The target is a four-helix bundle protein from an archaeon.

Target sequence: MVVMSLVNIERGILNFGVYKELFPLVINTYKFLEENKSSINDNFIFQETISNLINILSFLSKGYNKYHSNEKSLLYSYSRDCVSTTQSNLLILSEINKDLSKDKILFFYNQFEEKIKYFNGLIKKIEENKK

Starting antibody Fv, numbered sequentially along each chain: VH: QVQLQQSDAELVKPGASVKISCKASGYYLDFVSIHWVKQKPEQGLEWIGYIYLSYGTTKYNEKFKGKATLTADKSSSTAYMQLNSLTSEDSAVYFCKMFSYSYWGQGTTLTVSS VL: DIVMTQSQKFMSTSLGNRVSVTCKASQNIDDNLAWFQQKPGQSPKTLIYSGFAQKSGVPDRFTGSGSGTDFTLTINNVQSEDLAEYFCQQDFSDVHTFGGGTKLEIK

The two are predicted to dock like this:
Amino acid sequence: MVVMSLVNIERGILNFGVYKELFPLVINTYKFLEENKSSINDNFIFQETISNLINILSFLSKGYNKYHSNEKSLLYSYSRDCVSTTQSNLLILSEINKDLSKDKILFFYNQFEEKIKYFNGLIKKIEENKK
Amino acid sequence: QVQLQQSDAELVKPGASVKISCKASGYYLDFVSIHWVKQKPEQGLEWIGYIYLSYGTTKYNEKFKGKATLTADKSSSTAYMQLNSLTSEDSAVYFCKMFSYSYWGQGTTLTVSS
Amino acid sequence: DIVMTQSQKFMSTSLGNRVSVTCKASQNIDDNLAWFQQKPGQSPKTLIYSGFAQKSGVPDRFTGSGSGTDFTLTINNVQSEDLAEYFCQQDFSDVHTFGGGTKLEIK
């Protein structure tokens, strides 16, 4: 994240590990979709994918600021759901838009799959420590 | 796949400068940082700093300010590290590393010898 | 700067054993710790990030634990290919720092 190079910035969520890992992945997936916008046209799946990308980070931010472990794990699971939906939508976009690079779709899909495993471990850790 | 390809090994004299390259191949690398790491023989790793390929924004370990200068060429997806006023203490293997996706370059061996 | 200390420089074990590599930070770094494996003559390879998160393609026998200041890389069922040096690194502060490394030998 470019903002981490700024002097005197309060880190807060910027030092939240899963947020740091997801932020560049979300941004680069968004840029991939925007560069191909003319090929995709303004269909609902494209817009839903953009919305899910944003919500990955939104749910992480919400959960980060919760005091109670059960609220944290719930909001982080909603973020994970947005990752899964993004993966599914990337596959759908690839099938219905033959001009999209399948190699690039596979790259993002696999990066998101690694993050699913990260979410699973994070939520498990929170639930084991909820007392 | 994403790969980081570094320039070849260098043999240079004390007092010279060298510029090591790190070319990122793959997709959508604009919003990633390239980190530089020094490893001397039989010693640990030292973090030098990073550069964002898209903006050229840098952060340096204070220990390496004045020694190292990080630059980037966005059009070729290449990061550069220039090392100045070389001494035998600069002899090391230098790695580039992409923070996002956790890819490492193969390393560039620098030998500073009279 | 945050000092990362790996108190054991060398460790020796046998095939199939469980070994733990430790790393201590000079201040709280939350979970902002990564573990790397470096085999002789090779570049480092990321094993664990964010204290516990396993990089894709890394065998499940590698696990990370701890938070705050005390972190552990655990290698279960040690294999011959695990002969390597293991480094921790923090990215909590602006200046990222590495531990001194732990060389694992298999007798």

All structures here are predicted, and every verdict on binding is computed from them rather than measured.

In round 1, the binder bearing heavy Y28R and light N32A/D94H is predicted to fall far below the starting design, which remains the running best. Heavy Tyr28 lies against target Asn28, Lys31, Phe32, Glu35, Lys104 and Phe108, whereas arginine finds no stable partner, perhaps repelled by the lysines. Light Asn32 gives up hydrogen bonds to target Asn15 and Lys20, and light Asp94 its salt bridge to target Arg11. Any of these losses could matter.

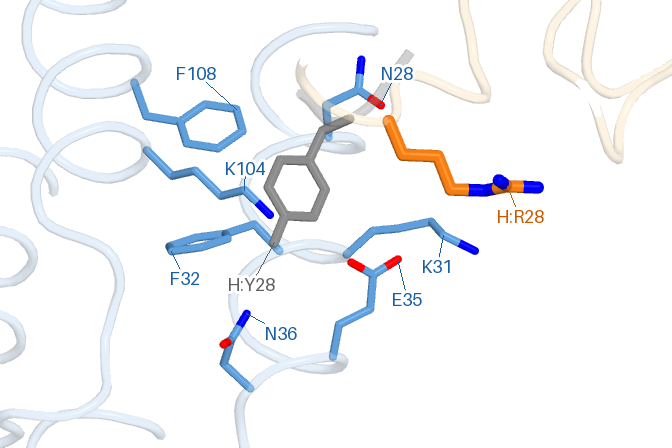
Heavy Y28R near target Asn28, Lys31, Phe32 and Lys104, with the old side chain gray, the new one orange and target residues blue. Each close-up shows one of several predicted models, with close polar atoms joined by dashes; a bond that most other predictions lack is treated as absent in the text.

With light A53G/Q54R/D91F in place for round 2, the model has the target engaged far worse than by the running best. Light Phe91 packs against target Gly17 and Lys20 and keeps the backbone hydrogen bond, but cannot replace the aspartate's salt bridge to that lysine. Light Gly53 only grazes target Tyr118, and light Arg54 holds nothing steadily. The lost charge pair is a plausible cause.

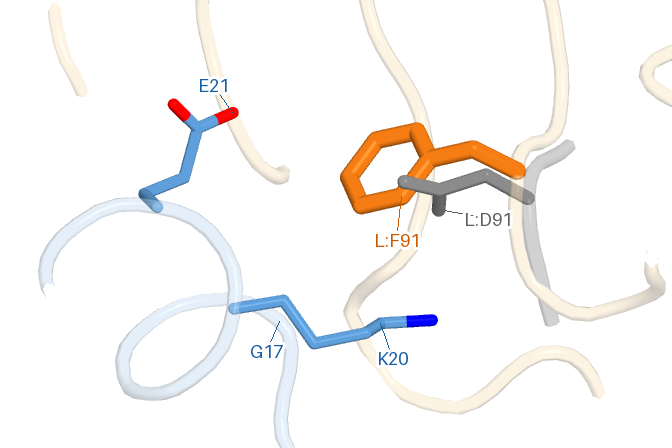
Light D91F beside target Gly17, Lys20 and Glu21.

Round 3 brings a binder carrying only light A53L, which binds far worse in the prediction. Like the alanine, leucine rests on target Tyr118, and it also reaches target Gly121. The extra contact does not help, suggesting that a bulky side chain here disturbs the seating of the light chain against this helix.

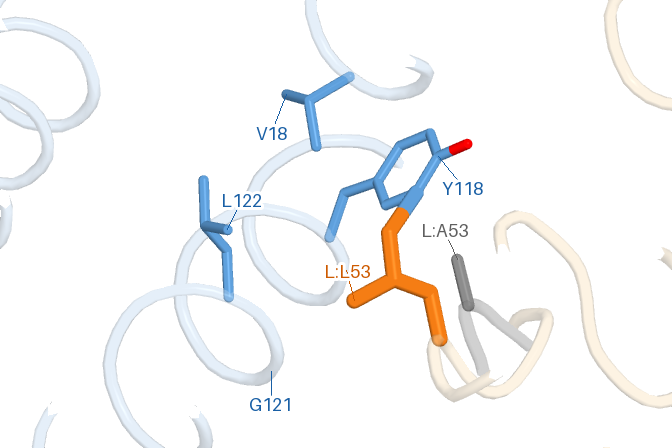
Light A53L among target Val18, Tyr118, Gly121 and Leu122.

As for light A53G/K55Y/F92D in round 4, the binder is expected to end up binding worse. Light Tyr55 gains packing against target Glu114, but glycine again all but loses target Tyr118. Light Asp92 hydrogen-bonds to target Asn15, giving up the phenylalanine's packing there and its backbone bond to target Arg11. The new contacts seem not to repay the old.

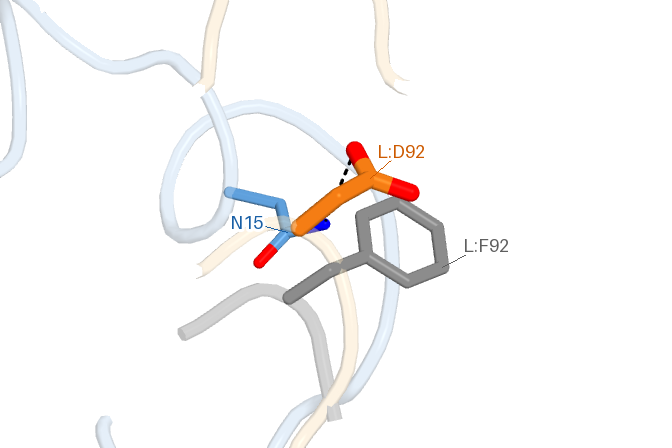
Light F92D next to target Asn15.

The computed consequence of heavy Y101H and light Y49Q/F92Q, in round 5, is greatly weakened binding. Heavy Tyr101 packs against target Phe107 and Gln111 and hydrogen-bonds to target Asn28, while histidine makes only glancing contacts. Light Gln49 retains target Tyr118 but releases target Glu21, Glu114 and Lys115, and light Gln92 trades packing on target Asn15 for a side-chain hydrogen bond. The binder shifts position, probably because so much aromatic surface goes at once.

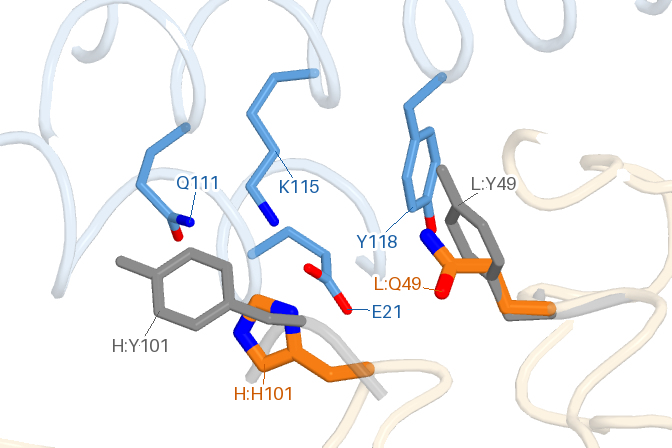
Heavy Y101H and light Y49Q near target Glu21, Gln111, Lys115 and Tyr118, with the old binder laid onto the new pose.

Round 6 tests heavy S100P, and its predicted standing is above the running best. Both residues sit against target Pro24, but proline offers a nonpolar ring and may stiffen the CDR-H3 loop. Nearby, heavy Phe31 leaves target Lys31 for target Phe23 and Pro24 and gains a backbone hydrogen bond to target Asn28. Heavy Tyr50 loses target Ser5, as it does in several weaker variants, so that contact is a poor guide. This design becomes the running best.

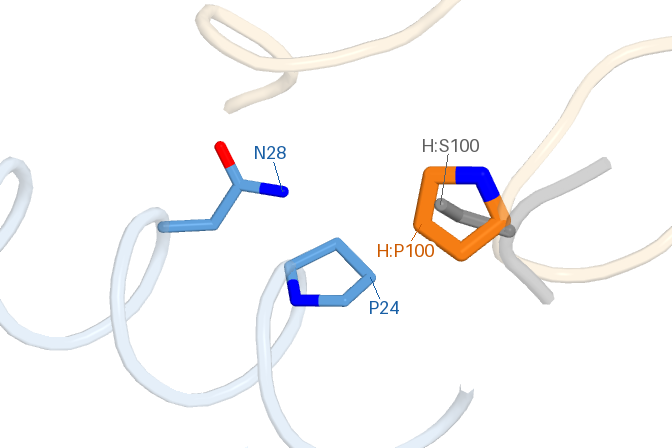
Heavy S100P beside target Pro24 and Asn28.

In round 7, the binder bearing heavy D30E is predicted to perform like the running best, which stays unchanged. Heavy Asp30 now forms a salt bridge with target Lys31. The longer glutamate still touches that lysine, but loses the bridge and approaches the like-charged target Glu35. This particular charge pair appears dispensable.

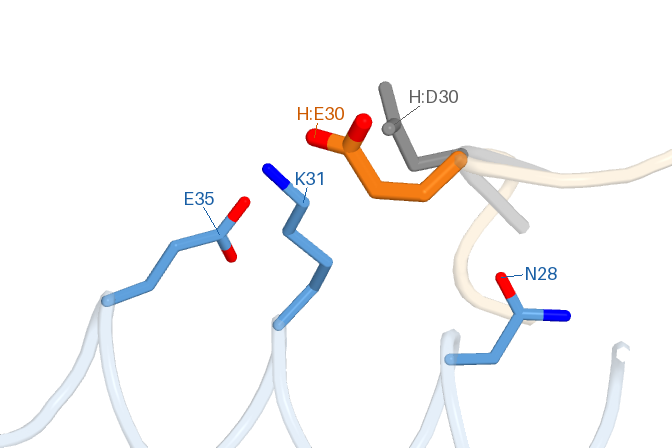
Heavy D30E near target Asn28, Lys31 and Glu35.

With heavy F99V and light N32A/S56T/F92Y in round 8, modelled engagement of the target is far worse. Light Thr56 preserves the serine's contacts with target Glu114. However, heavy Val99 no longer reaches target Lys20, light Ala32 cannot hydrogen-bond to target Asn15 or Lys20, and light Tyr92 comes away from target Asn15. Losing several holds on one small patch likely explains the drop.

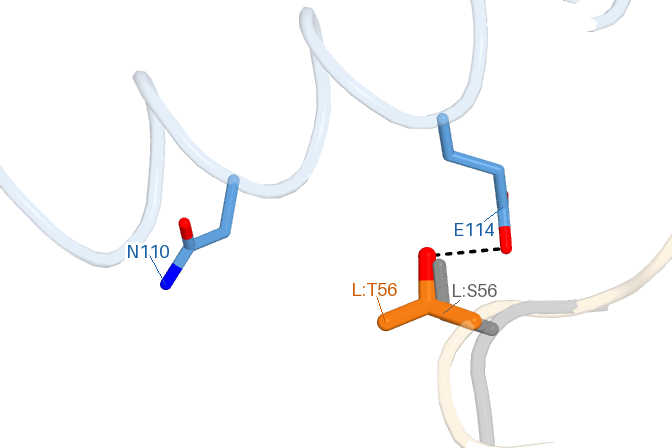
Light S56T beside target Asn110 and Glu114.

The round 9 binder carries heavy Y27D and light Y49H/F52E, and is computed to underperform the running best. Heavy Asp27 swaps packing on target Lys104 for a salt bridge. Light His49 keeps only a hydrogen bond to target Glu114, and light Glu52 abandons most of the surface that phenylalanine covers on target Tyr118, Gly121, Leu122 and Lys125. A carboxylate is a poor match for that largely nonpolar patch.

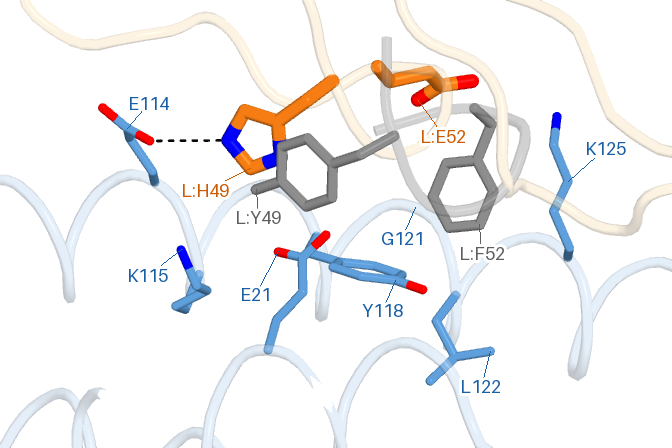
Light Y49H/F52E facing target Glu114, Tyr118, Leu122 and Lys125.

As for light S50T in round 10, the binder ends up with weaker predicted binding. Threonine keeps the hydrogen bond and packing with target Tyr118 and adds contact with target Gly17. Meanwhile heavy Phe99 loses target Lys20, and light Phe92 its backbone bond to target Asn15. The site may be too tight for even one more methyl group.

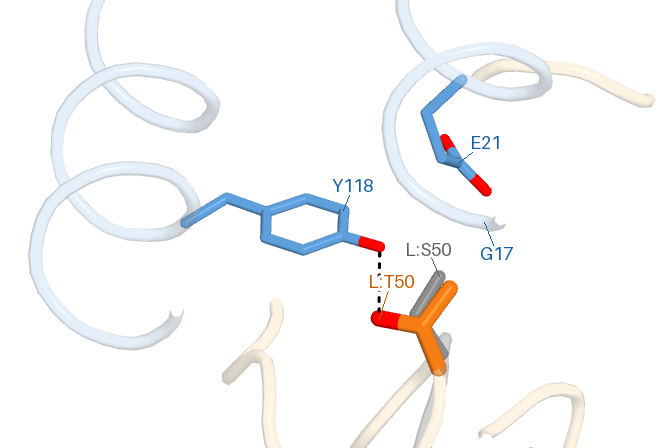
Light S50T among target Gly17, Glu21 and Tyr118.

In round 11, the expected consequence of heavy T58I/P100S and light L33V is weakened binding. Heavy position 58 and light position 33 have no steady hold on the target before or after. The restored heavy Ser100 still meets target Pro24, but heavy Phe31 loses target Phe23 and its bond to target Asn28. This fits a benefit from proline, although the other mutations could act indirectly.

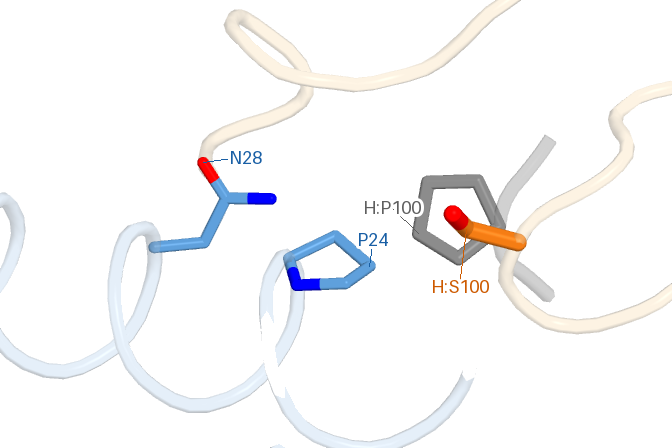
Heavy P100S beside target Pro24 and Asn28.

Round 12 combines heavy Y27W/Y101F with light F52I/F92Y, and in the prediction it stands level with the running best, so it is not kept. Heavy Trp27 adds target Phe108 to its contact with target Lys104. Heavy Phe101 loses the hydrogen bond to target Asn28 but picks up target Leu25. Light Ile52 covers the old patch except target Lys125. Light Tyr92 holds target Asn15 this time, so its detachment in round 8 probably depended on the accompanying mutations.

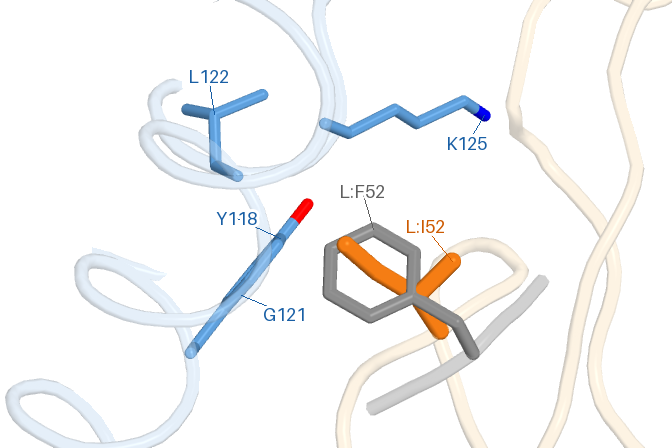
Light F52I against target Tyr118, Gly121, Leu122 and Lys125.

In round 13, the binder bearing heavy D30E/I34L/Y101F and light S56N is predicted to outperform the running best, and replaces it. Light Asn56 keeps the serine's bonds to target Glu114 and adds one to the backbone of target Asn110. Heavy Phe101 again packs against target Leu25, Phe107 and Gln111, heavy Glu30 forgoes the salt bridge, and heavy Leu34 has no steady target contact. The added hydrogen bond is an attractive explanation, but no variant isolates it.

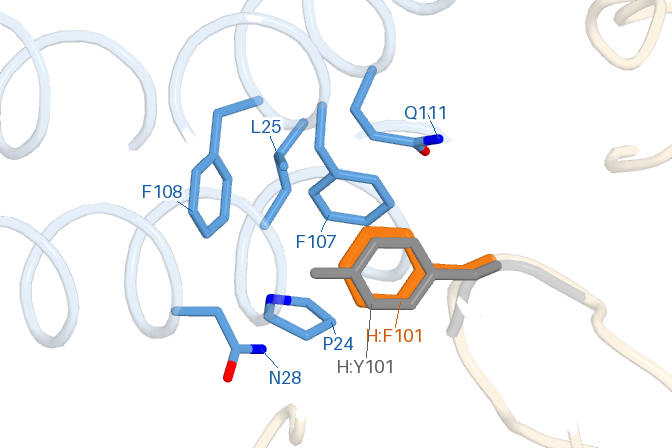
Heavy Y101F near target Leu25, Asn28, Phe107 and Gln111.

With heavy F31Y/T57E and light Q54R/N56S in round 14, the target is engaged less well in the model. Heavy Tyr31 reproduces the phenylalanine's contacts, heavy Glu57 gains target Ser5 and Leu6, and light Arg54 merely brushes target Glu114. Returning to light Ser56 removes the bond to target Asn110, consistent with a role for asparagine. Heavy Phe99 and light Phe92 also lose contacts, so the cause remains open.

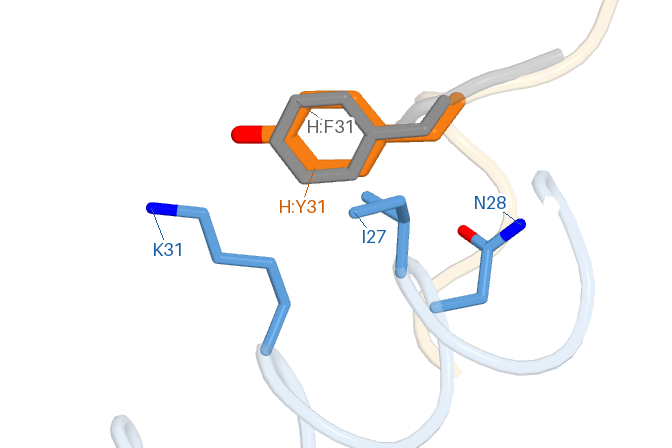
Heavy F31Y against target Ile27, Asn28 and Lys31.

Round 15 offers a binder carrying heavy V32H, which is expected to bind worse than the running best. Valine only skims target Asn28, while histidine reaches target Pro24. The larger ring seems to rearrange CDR-H1: heavy Tyr28 gains contacts, but heavy Leu29 leaves target Phe107 and heavy Phe31 loses its backbone bond to target Asn28.

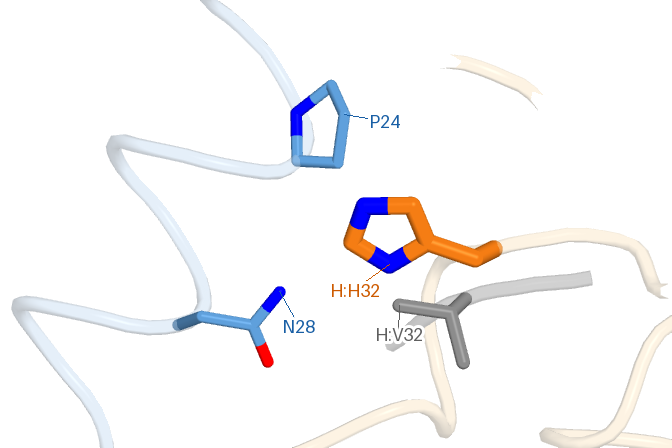
Heavy V32H near target Pro24 and Asn28.

As for heavy S33D and light K55R/V95P in round 16, the binder ends up with better computed binding and becomes the running best. Light Lys55 pairs with target Glu114 alone, whereas arginine's broad guanidinium group bridges target Glu21 and Glu114, despite nearby target Lys115. Light Asp31 also gains a salt bridge to target Lys125. Heavy Asp33 hardly meets target Met1, and light Pro95 makes no steady contact. The new charge pairs may drive the gain, though loop shape could contribute.

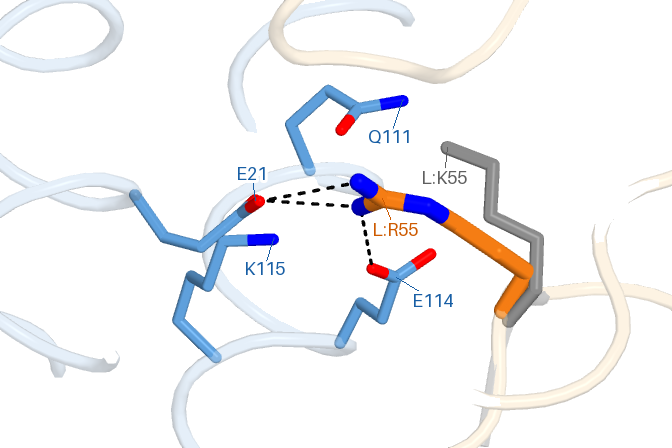
Light K55R among target Glu21, Gln111, Glu114 and Lys115.

In round 17, the predicted consequence of heavy F31L/K59R and light Q54P is weakened binding. Heavy Leu31 keeps contact with target Ile27, Asn28 and Lys31, heavy Arg59 adds target Met4 while remaining near the like-charged target Arg11, and light Pro54 stays peripheral. Light Phe92 loses its backbone bond to target Arg11, but the contacts give no clear explanation.

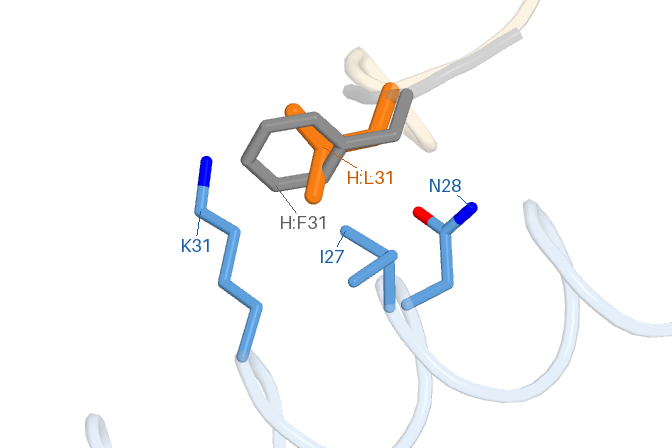
Heavy F31L against target Ile27, Asn28 and Lys31.

The best design overall is that of round 16, carrying heavy D30E/S33D/I34L/S100P/Y101F and light K55R/S56N/V95P. Its interface is modelled with confidence, and it is predicted to bind far better than the start.

Its sequence is: VH: QVQLQQSDAELVKPGASVKISCKASGYYLEFVDLHWVKQKPEQGLEWIGYIYLSYGTTKYNEKFKGKATLTADKSSSTAYMQLNSLTSEDSAVYFCKMFPFSYWGQGTTLTVSS VL: DIVMTQSQKFMSTSLGNRVSVTCKASQNIDDNLAWFQQKPGQSPKTLIYSGFAQRNGVPDRFTGSGSGTDFTLTINNVQSEDLAEYFCQQDFSDPHTFGGGTKLEIK

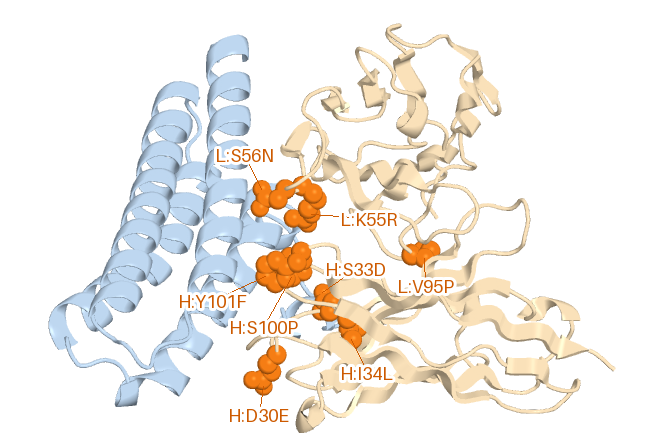
The whole final complex, with the target pale blue, the binder pale orange and side chains that differ from the start as orange spheres.

For this target, the predictions favor large hydrophobic side chains over the exposed helix faces: light Tyr49 and Phe52 around target Tyr118, heavy Phe101 on target Leu25 and Phe107, and heavy Phe31 on target Ile27. Beside these they favor compact residues, namely light Ser50 and Ala53 and heavy Val32, with proline at heavy position 100 against target Pro24. Proline is the only gain traced to a single mutation.

The favored polar contacts, all inferred from combined mutations, are light Asn32 and Asp91 at target Lys20, light Asp94 at target Arg11, light Arg55 between target Glu21 and Glu114, and light Asn56 reaching target Asn110. Light Phe92 and heavy Phe99 complete the hold on target Asn15 and Lys20. The predictions argue against stripping that patch of its partners, replacing the central aromatics with polar residues, or enlarging the compact positions, even when the larger side chain touches more of the target.